# Reshaping a minibinder's interface with a bacterial 3'-kinase

The target is a bacterial 3'-kinase.

Target sequence: MREPPTFPRQWEIASADLLDETFSSLIWKVARDDGSIAVVKDVKLFDDMQDELRGAHLLAWRRGNGLVRLLGQDGNRMLLEFAGERHLSENLDEQSDIVATDIAADIMQRLHASSEDAPPAALQPLAERFSSLFAKAGQDRLAEDSAPYVEAVTVAQRLLDAPCGALPLHGDLHHDNILFGPRGWLAIDPKGVLGDPGFDAANLFYNPLDRDDLCLAPERIAGMAETFSRTMKQDPRRLLDYAFAYGCLSAAWHREDGNIRDENRELAVAAAIRQVRRGF

Starting binder: DDDDPDAVLYRHMREKAASERPGEASPGVLAFQDLTTRRSHSRRRARYRRRRGEEDETDEELRERFFRLLRERLPAEDLEEGEEAIRRRRRRRE

Computed backbone of the complex, before any changes:
């Protein structure tokens, strides 16, 4: 059992319970002296610090619009608004998955809303998040099973050369990062990317995890593309292209890590996405 | 531990990344950023692999793999800068 660290006095924390431990962080549910509930995210020193620091900039900039509020920061510890405990990924069937897609679309609309404040300077350009895919394809052009990676590089390059704008993005949006609580549905754990908002929809096609019945279904893929296209005012073919390129990037990471089952799963969903794209 | 060569290398690369302008990241910083994003991605998937009953790496094994990959992918210049930072820290303690 982990004991909570000593938190800053100005945060006025009366008690803390460990809510979760991830590889990158300890997550504490805290009660403050005024009776309010908050979350402390305690980022482990050697893990994900760059993404977490960029994410904190986005949280501060969005001031709770679509995202939890950043209430305080002390080094690698963040005091965050309590978003709730019900994840968007929970208990989905075919019908409620359609509703979940509408919820995710609304979240992206709020995350991508214009602001009078200048966007954070430290966000990662989207092209840099694709660097591993570009490197992989350059190394593997002659390999027999490299065809999806070569195609994904072509697709990603086309998208990056002609973006539909550049906005602050969540960078890692998925059903496990959208929670229901006192302020309704809110996103958590942004990574702070700058680029075409179509990218923020990409990972949603691969989620929830362990739901290949949903993620491989052509009607689900098409319905998501139509919903996100309507909300973001982008060509559904572009959104499916981002989803394809992202899936191949993810697969390349899994291949290099030796996670063959995860690689194959990403490539299967990516192939289904390409097939649906052909019908648009 | 501040004396850990891995910790010194990590801090060096983090500071280098912070000093470079977005969109103008050096090859070493790009490799560093890719490995950190990839590690976060892989860790979320590890939770699901465990739910499927699959074996997975310990935290220490994952840490060791991260630094092995980092050293493999960093340009020689960045590796030398990291080694000099390690040597400089050791000299100050003596």
């Amino acid at each position: 059992m982990r004991e909570p660290p000593t938190f800053p006095r100005q945060w006025e924390i009366a008690s803390a319970d460990l809510l979760d431990e991830t590889f990158s962080s300890l997550i504490w549910k805290v009660a403050r002296d005024d009776g309010s509930i908050a979350v402390v995210k305690d980022v482990k020193l050697f893990d994900d610090m760059q993404d977490e620091l960029r994410g904190a900039h986005l949280l501060a900039w969005r001031r709770g619009n679509g995202l939890v509020r950043l209430l305080g920061q002390d080094g690698n510890r963040m005091l965050l608004e309590f978003a709730g405990e019900r994840h968007l990924s929970e208990n989905l069937d075919e019908q409620s998955d359609i509703v979940a897609t509408d919820i995710a679309a609304d979240i992206m609309q709020r995350l991508h809303a214009s602001s009078e404040d200048a966007p954070p300077a430290a966000l990662q350009p989207l092209a840099e998040r694709f660097s591993s895919l570009f490197a992989k394809a350059g190394q593997d052009r002659l390999a027999e099973d490299s065809a999806p990676y070569v195609e994904a590089v072509t697709v990603a390059q086309r998208l990056l050369d002609a973006p539909c704008g550049a906005l602050p993005l969540h960078g890692d949006l998925h059903h496990d990062n959208i929670l229901f609580g006192p302020r309704g549905w809110l996103a958590i754990d942004p990574k702070g990317v700058l680029g075409d908002p179509g990218f923020d929809a990409a990972n949603l096609f691969y989620n929830p995890l362990d739901r290949d019945d949903l993620c491989l279904a052509p009607e689900r893929i098409a319905g998501m593309a139509e919903t996100f296209s309507r909300t973001m005012k982008q060509d559904p073919r572009r959104l499916l292209d981002y989803a394809f390129a992202y899936g191949c990037l993810s697969a390349a990471w899994h291949r290099e890590d030796g996670n063959i089952r995860d690689e194959n799963r990403e490539l299967a969903v990516a192939a289904a996405i390409r097939q649906v794209r052909r019908g648009f | 531990d501040d004396d850990d060569p891995d910790a010194v290398l990590y801090r060096h690369m983090r500071e280098k990344a912070a000093s470079e302008r977005p969109g103008e990241a050096s090859p070493g910083v790009l490799a560093f950023q890719d490995l950190t994003t990839r590690r976060s991605h892989s860790r979320r998937r590890a939770r699901y692999r465990r739910r499927r009953g699959e074996e997975d790496e310990t935290d220490e094994e994952l840490r060791e793999r991260f630094f092995r990959l980092l050293r493999e992918r960093l340009p020689a210049e960045d590796l030398e800068e990291g080694e000099e930072a390690i040597r400089r820290r050791r000299r100050r303690r003596e």

All structures and outcomes here are computed predictions, untested by experiment.

## The Met49 and His254 patches

The first candidate, Arg14Tyr, makes the predicted interaction stronger than in the starting design. On the binder's first helix, the arginine only grazes target Leu45, Met49 and Gln50, whereas tyrosine settles against Met49, Gln50 and Leu53. An aromatic ring probably suits this largely nonpolar patch better than a charge does. This candidate becomes the incumbent, the design on which further changes are made.

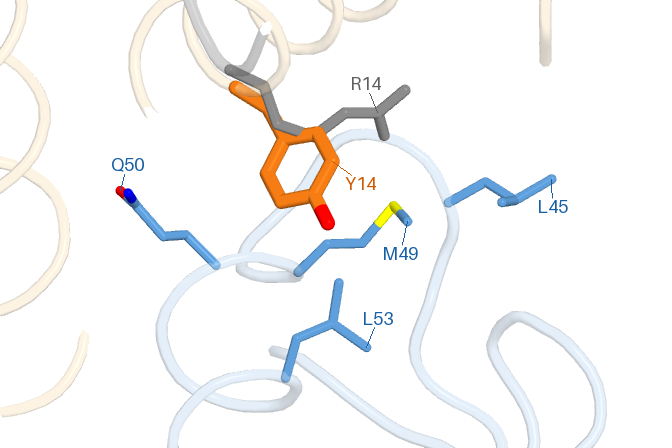
Arg14Tyr beside target Met49, Gln50 and Leu53, with the old side chain gray, the new one orange and target residues blue. The close-ups each come from a single predicted structure, whose polar contacts are dashed; the description keeps to bonds found in a majority of the models.

Arg45Tyr, on the second helix, is expected to improve binding. The arginine lies against target Leu209 and pairs with Glu266, but also sits near the target's positive Arg265. Tyrosine keeps Leu209, hydrogen-bonds to Glu266 and extends its packing across target His254, Asp262 and Glu266. Broader packing and less repulsion plausibly outweigh the lost salt bridge, and the change is carried forward.

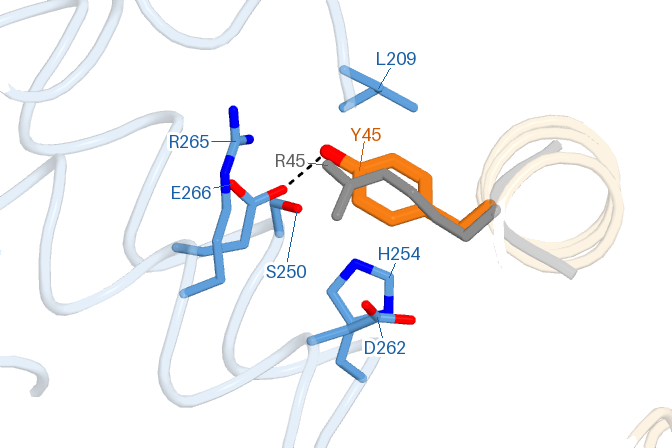
Arg45Tyr among target Leu209, His254, Asp262, Arg265 and Glu266.

## Around Ser132, Glu256 and Glu128

Applied to the incumbent, Asp34His disfavors binding in the model. This second-helix aspartate hydrogen-bonds to target Ser132 and Trp253. Histidine keeps the Ser132 bond, adds one to target Glu256 and rests against Trp253 without bonding to it. That exchange does not obviously explain the loss. Aspartate stays.

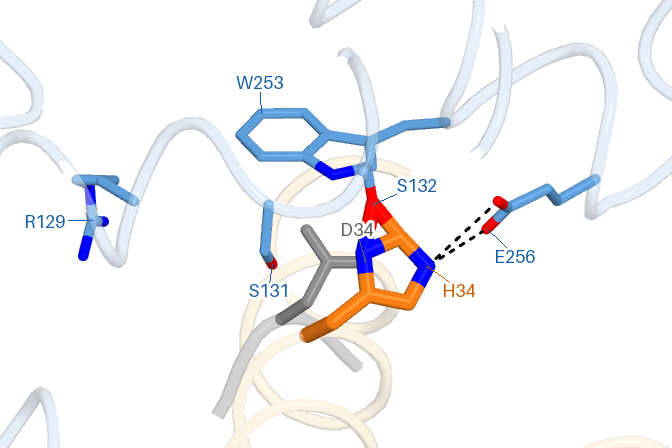
Asp34His near target Ser132, Trp253 and Glu256.

Relative to the incumbent, Arg73Glu makes the predicted interaction much weaker. From the third helix, the arginine forms a salt bridge with target Glu256. Glutamate finds no lasting partner, and binder Arg38 loses its own bridge to Glu256. Bringing a negative charge toward an acidic surface is the likely problem, and the change is dropped.

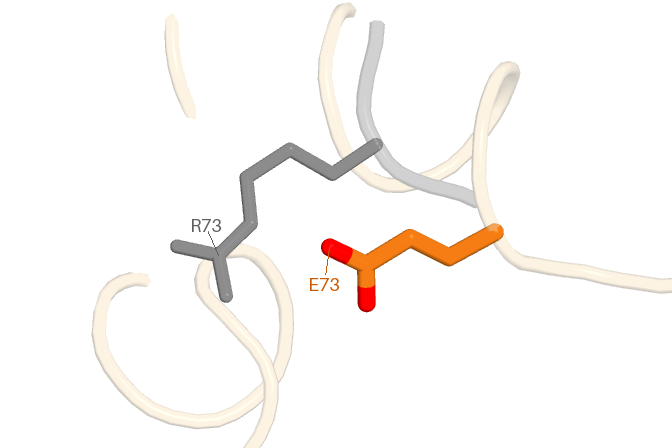
Arg73Glu, with the old binder superimposed on the new pose and no target residue near enough to draw.

Asp34Lys is expected to leave binding about as it is. Lysine gives up the hydrogen bonds to target Ser132 and Trp253 and leans on Ser131 instead. New contacts nearby, including a hydrogen bond from binder Thr37 to target Gln124, may compensate. The incumbent stands.

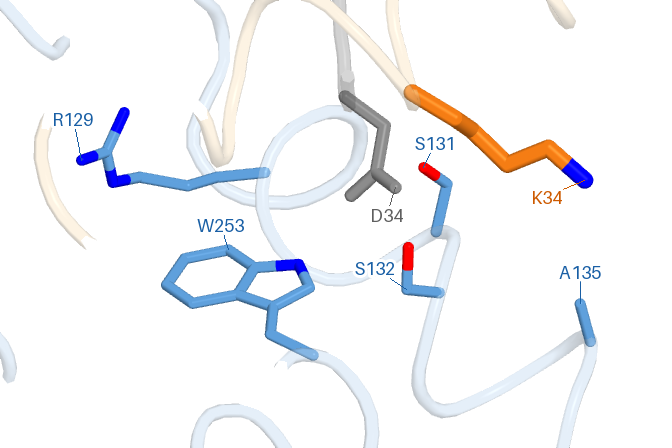
Asp34Lys near target Ser131, Ser132 and Trp253.

Leu30Ala is predicted to disfavor binding. The leucine, on the second helix, rests against target Glu128, while alanine makes no persistent contact. Even a glutamate offers methylene groups for packing, and alanine is probably too short to reach them. Leucine is retained.

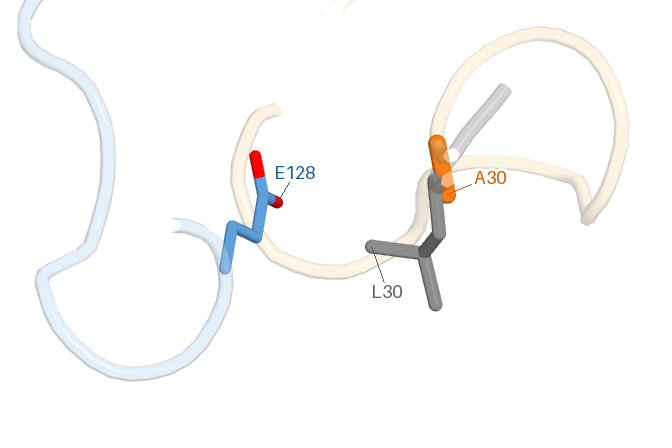
Leu30Ala opposite target Glu128.

## The Leu209 surface and Phe23

Arg44Phe leaves the modelled interaction neither stronger nor weaker. This second-helix arginine forms a salt bridge with target Asp176 and a hydrogen bond with Asn207. Phenylalanine loses these but preserves the packing against target His174, Asp176 and Leu209, suggesting that the polar links bring little net benefit. The change is not adopted.

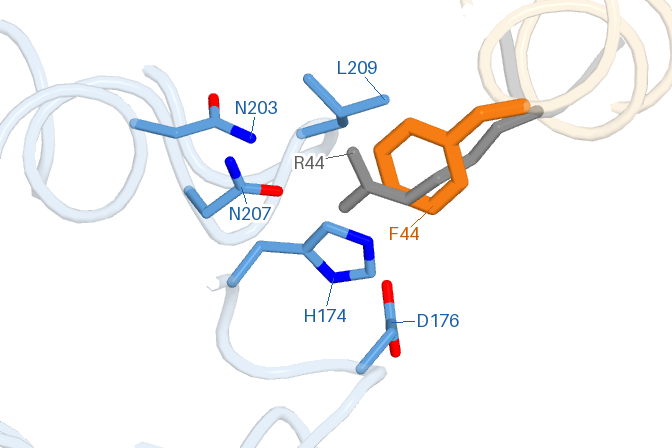
Arg44Phe among target His174, Asp176, Asn207 and Leu209.

Next door, Arg43Lys is expected to weaken binding. Arginine lies against target Phe23 and pairs with target Asp48, whereas lysine holds neither steadily. Since the charge is unchanged, the flat, farther-reaching guanidinium group is probably what matters. Arginine stays.

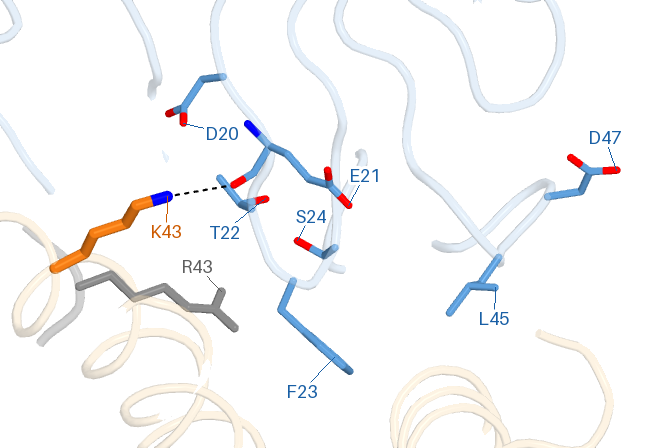
Arg43Lys near target Phe23, Leu45 and Asp47.

Applied to the incumbent, Tyr45Thr disfavors computed binding. Threonine still touches target His254 but loses Leu209, Asp262 and Glu266, including the hydrogen bond. It appears too small to span the site, so tyrosine remains.

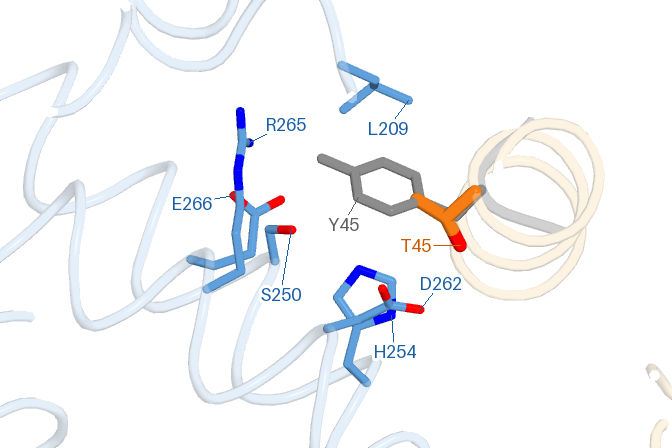
Tyr45Thr among target Leu209, His254, Asp262 and Glu266.

A helical turn along, Tyr48His makes no clear difference to the predicted interaction. Either ring hydrogen-bonds to target Asp176 and lies against Leu209 and Asp210, and histidine adds a hydrogen bond to Asp210. The two polar aromatics seem to do much the same job, and the incumbent is kept.

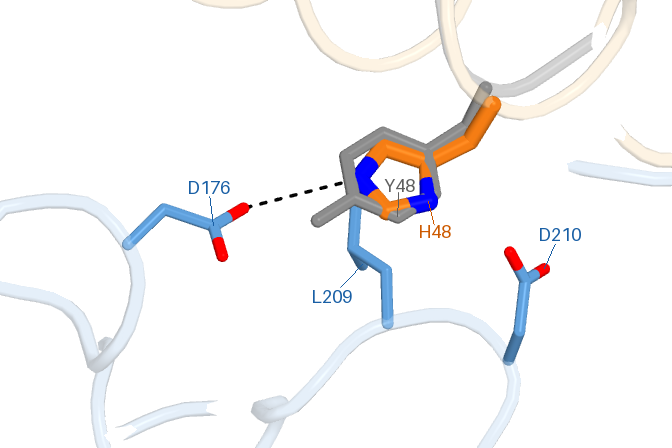
Tyr48His beside target Asp176, Leu209 and Asp210.

## The Glu128 to Ser132 stretch

Asp34Ser is expected to weaken binding. Serine keeps the hydrogen bond to target Ser132 but loses the packing there and the bond to Trp253. Lysine gave those up too without a predicted penalty, so the local contacts cannot fully explain this result. Aspartate is retained.

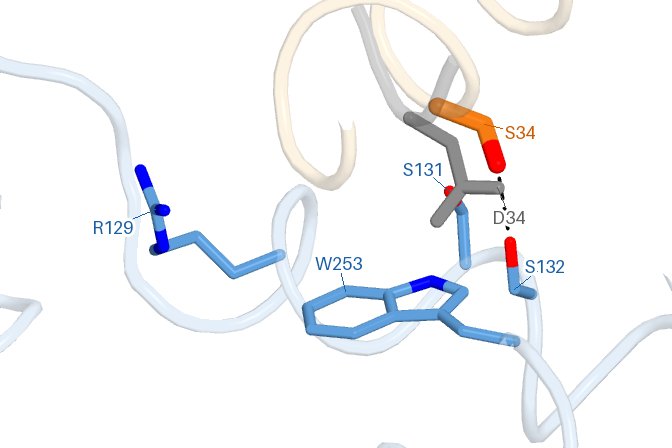
Asp34Ser near target Ser132 and Trp253.

Leu30Thr disfavors binding in the model and is set aside. Like alanine, threonine fails to maintain leucine's contact with target Glu128. Together these candidates suggest that the position needs a longer nonpolar side chain.

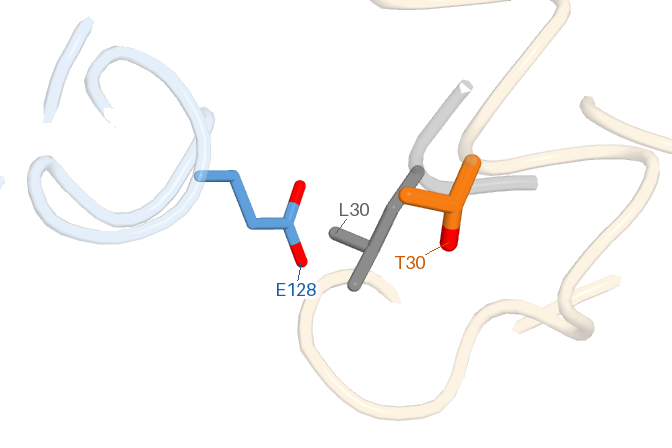
Leu30Thr opposite target Glu128.

## From Trp253 to Glu266

Relative to the incumbent, Tyr45Gln makes the predicted interaction much weaker. Glutamine touches target Leu209 and His254 and hydrogen-bonds to His254 and Glu266, but lacks the ring's packing against Asp262 and Glu266. Binder His41 also loses its packing with target His254. Hydrogen bonds apparently cannot replace the broad aromatic surface, and tyrosine stays.

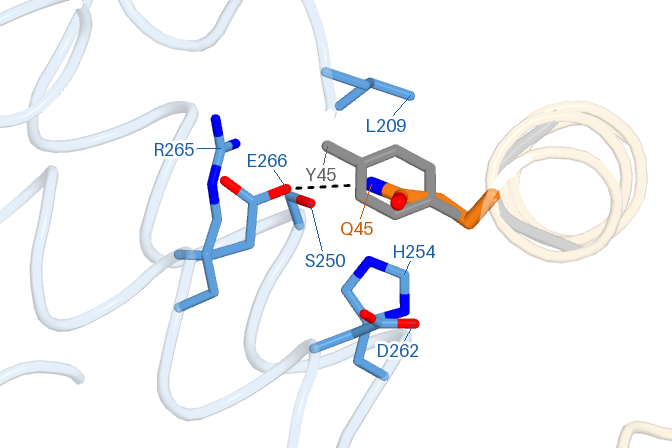
Tyr45Gln among target Leu209, His254, Asp262 and Glu266.

Arg49Asn is expected to leave binding essentially unchanged. Late in the second helix, a salt bridge to target Asp262 becomes a hydrogen bond, and the asparagine also meets target Arg261. With opposite charges side by side on the target, a neutral amide may serve as well as a cation. The incumbent holds.

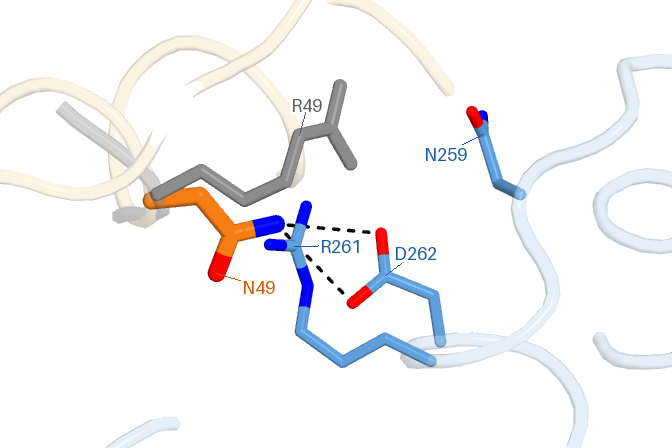
Arg49Asn beside target Asn259, Arg261 and Asp262.

Applied to the incumbent, Arg38Gln is predicted to favor binding. In the middle of the second helix, arginine lies against target Trp253 and forms salt bridges with Glu256 and Asp257. Glutamine keeps the Trp253 contact and hydrogen-bonds to those same acids and to target Lys136, which also gains a salt bridge with binder Asp34. An amide both donates and accepts hydrogen bonds, which probably suits this mixed-charge site. The change joins the incumbent.

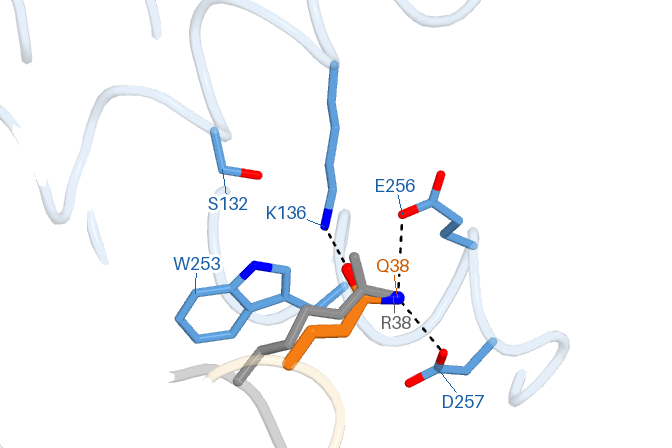
Arg38Gln among target Lys136, Trp253, Glu256 and Asp257.

## Either side of Leu209

Against this incumbent, Arg44Val makes the computed interaction neither stronger nor weaker. Valine only brushes target His174 and Leu209, giving up arginine's hydrogen bonds to His174 and Asn207 and its bridge to Asp176. As with phenylalanine, the arginine seems to contribute less than its contacts suggest. The change is not taken up.

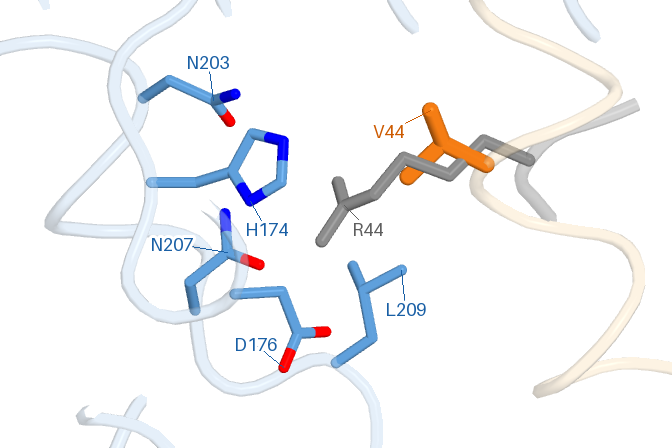
Arg44Val among target His174, Asp176, Asn207 and Leu209.

Tyr45Arg, which restores the starting residue, is expected to weaken binding greatly. Tyrosine's contacts with target Leu209, His254, Asp262 and Glu266 disappear, and the arginine merely skims Asp257 without recovering its earlier salt bridge. This again points to the value of the ring, and tyrosine is kept.

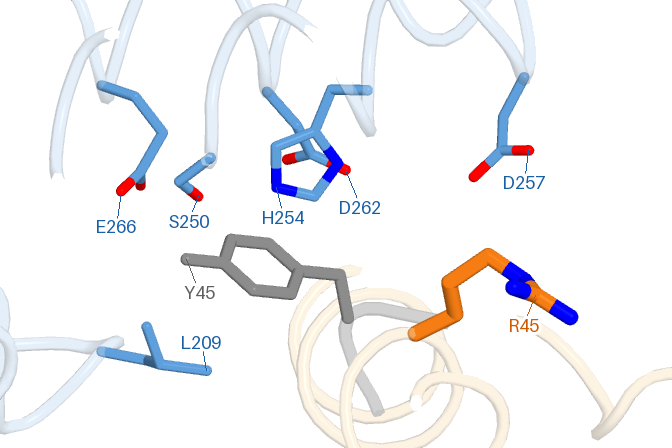
Tyr45Arg among target Leu209, His254, Asp257, Asp262 and Glu266.

## The whole interface

The best design carries Arg14Tyr + Arg38Gln + Arg45Tyr and is predicted to bind far better than the starting one.

Final binder: DDDDPDAVLYRHMYEKAASERPGEASPGVLAFQDLTTQRSHSRRYARYRRRRGEEDETDEELRERFFRLLRERLPAEDLEEGEEAIRRRRRRRE

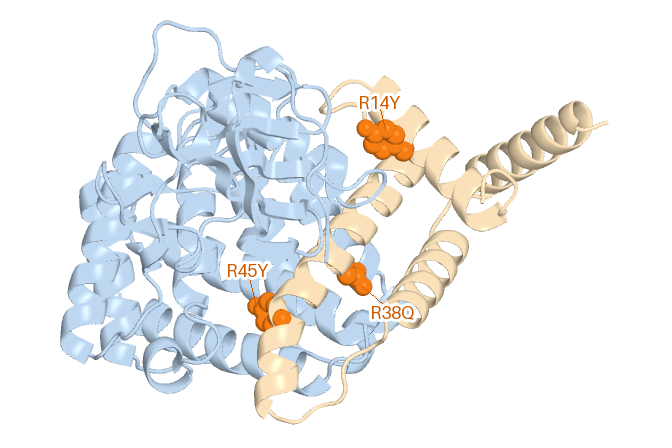
The final complex, with the target pale blue, the binder pale orange and the side chains from Arg14Tyr + Arg38Gln + Arg45Tyr as orange spheres.

The predictions favor a binder whose second helix carries most of the interface. On that helix they prefer tyrosine at position 45, spanning target Leu209, His254, Asp262 and Glu266, and a neutral amide at 38, between target Lys136 and the acids Glu256 and Asp257. They also favor leucine's reach at 30 and arginine at 43, against target Phe23. The flanking helices contribute best with tyrosine at 14, on the target's Met49 patch, and a positive side chain at 73, facing target Glu256. Binder Tyr10, Thr37 and His41 also make contact, but their importance is untested.

Binder positions 44, 48 and 49 tolerate the substitutions tried, while 34 accepts aspartate or lysine with no simple rule. The predictions argue most strongly against an acid at 73 and against trading the ring at 45 for glutamine or arginine. They also discourage threonine at 45, short side chains at 30, lysine at 43, and histidine or serine at 34.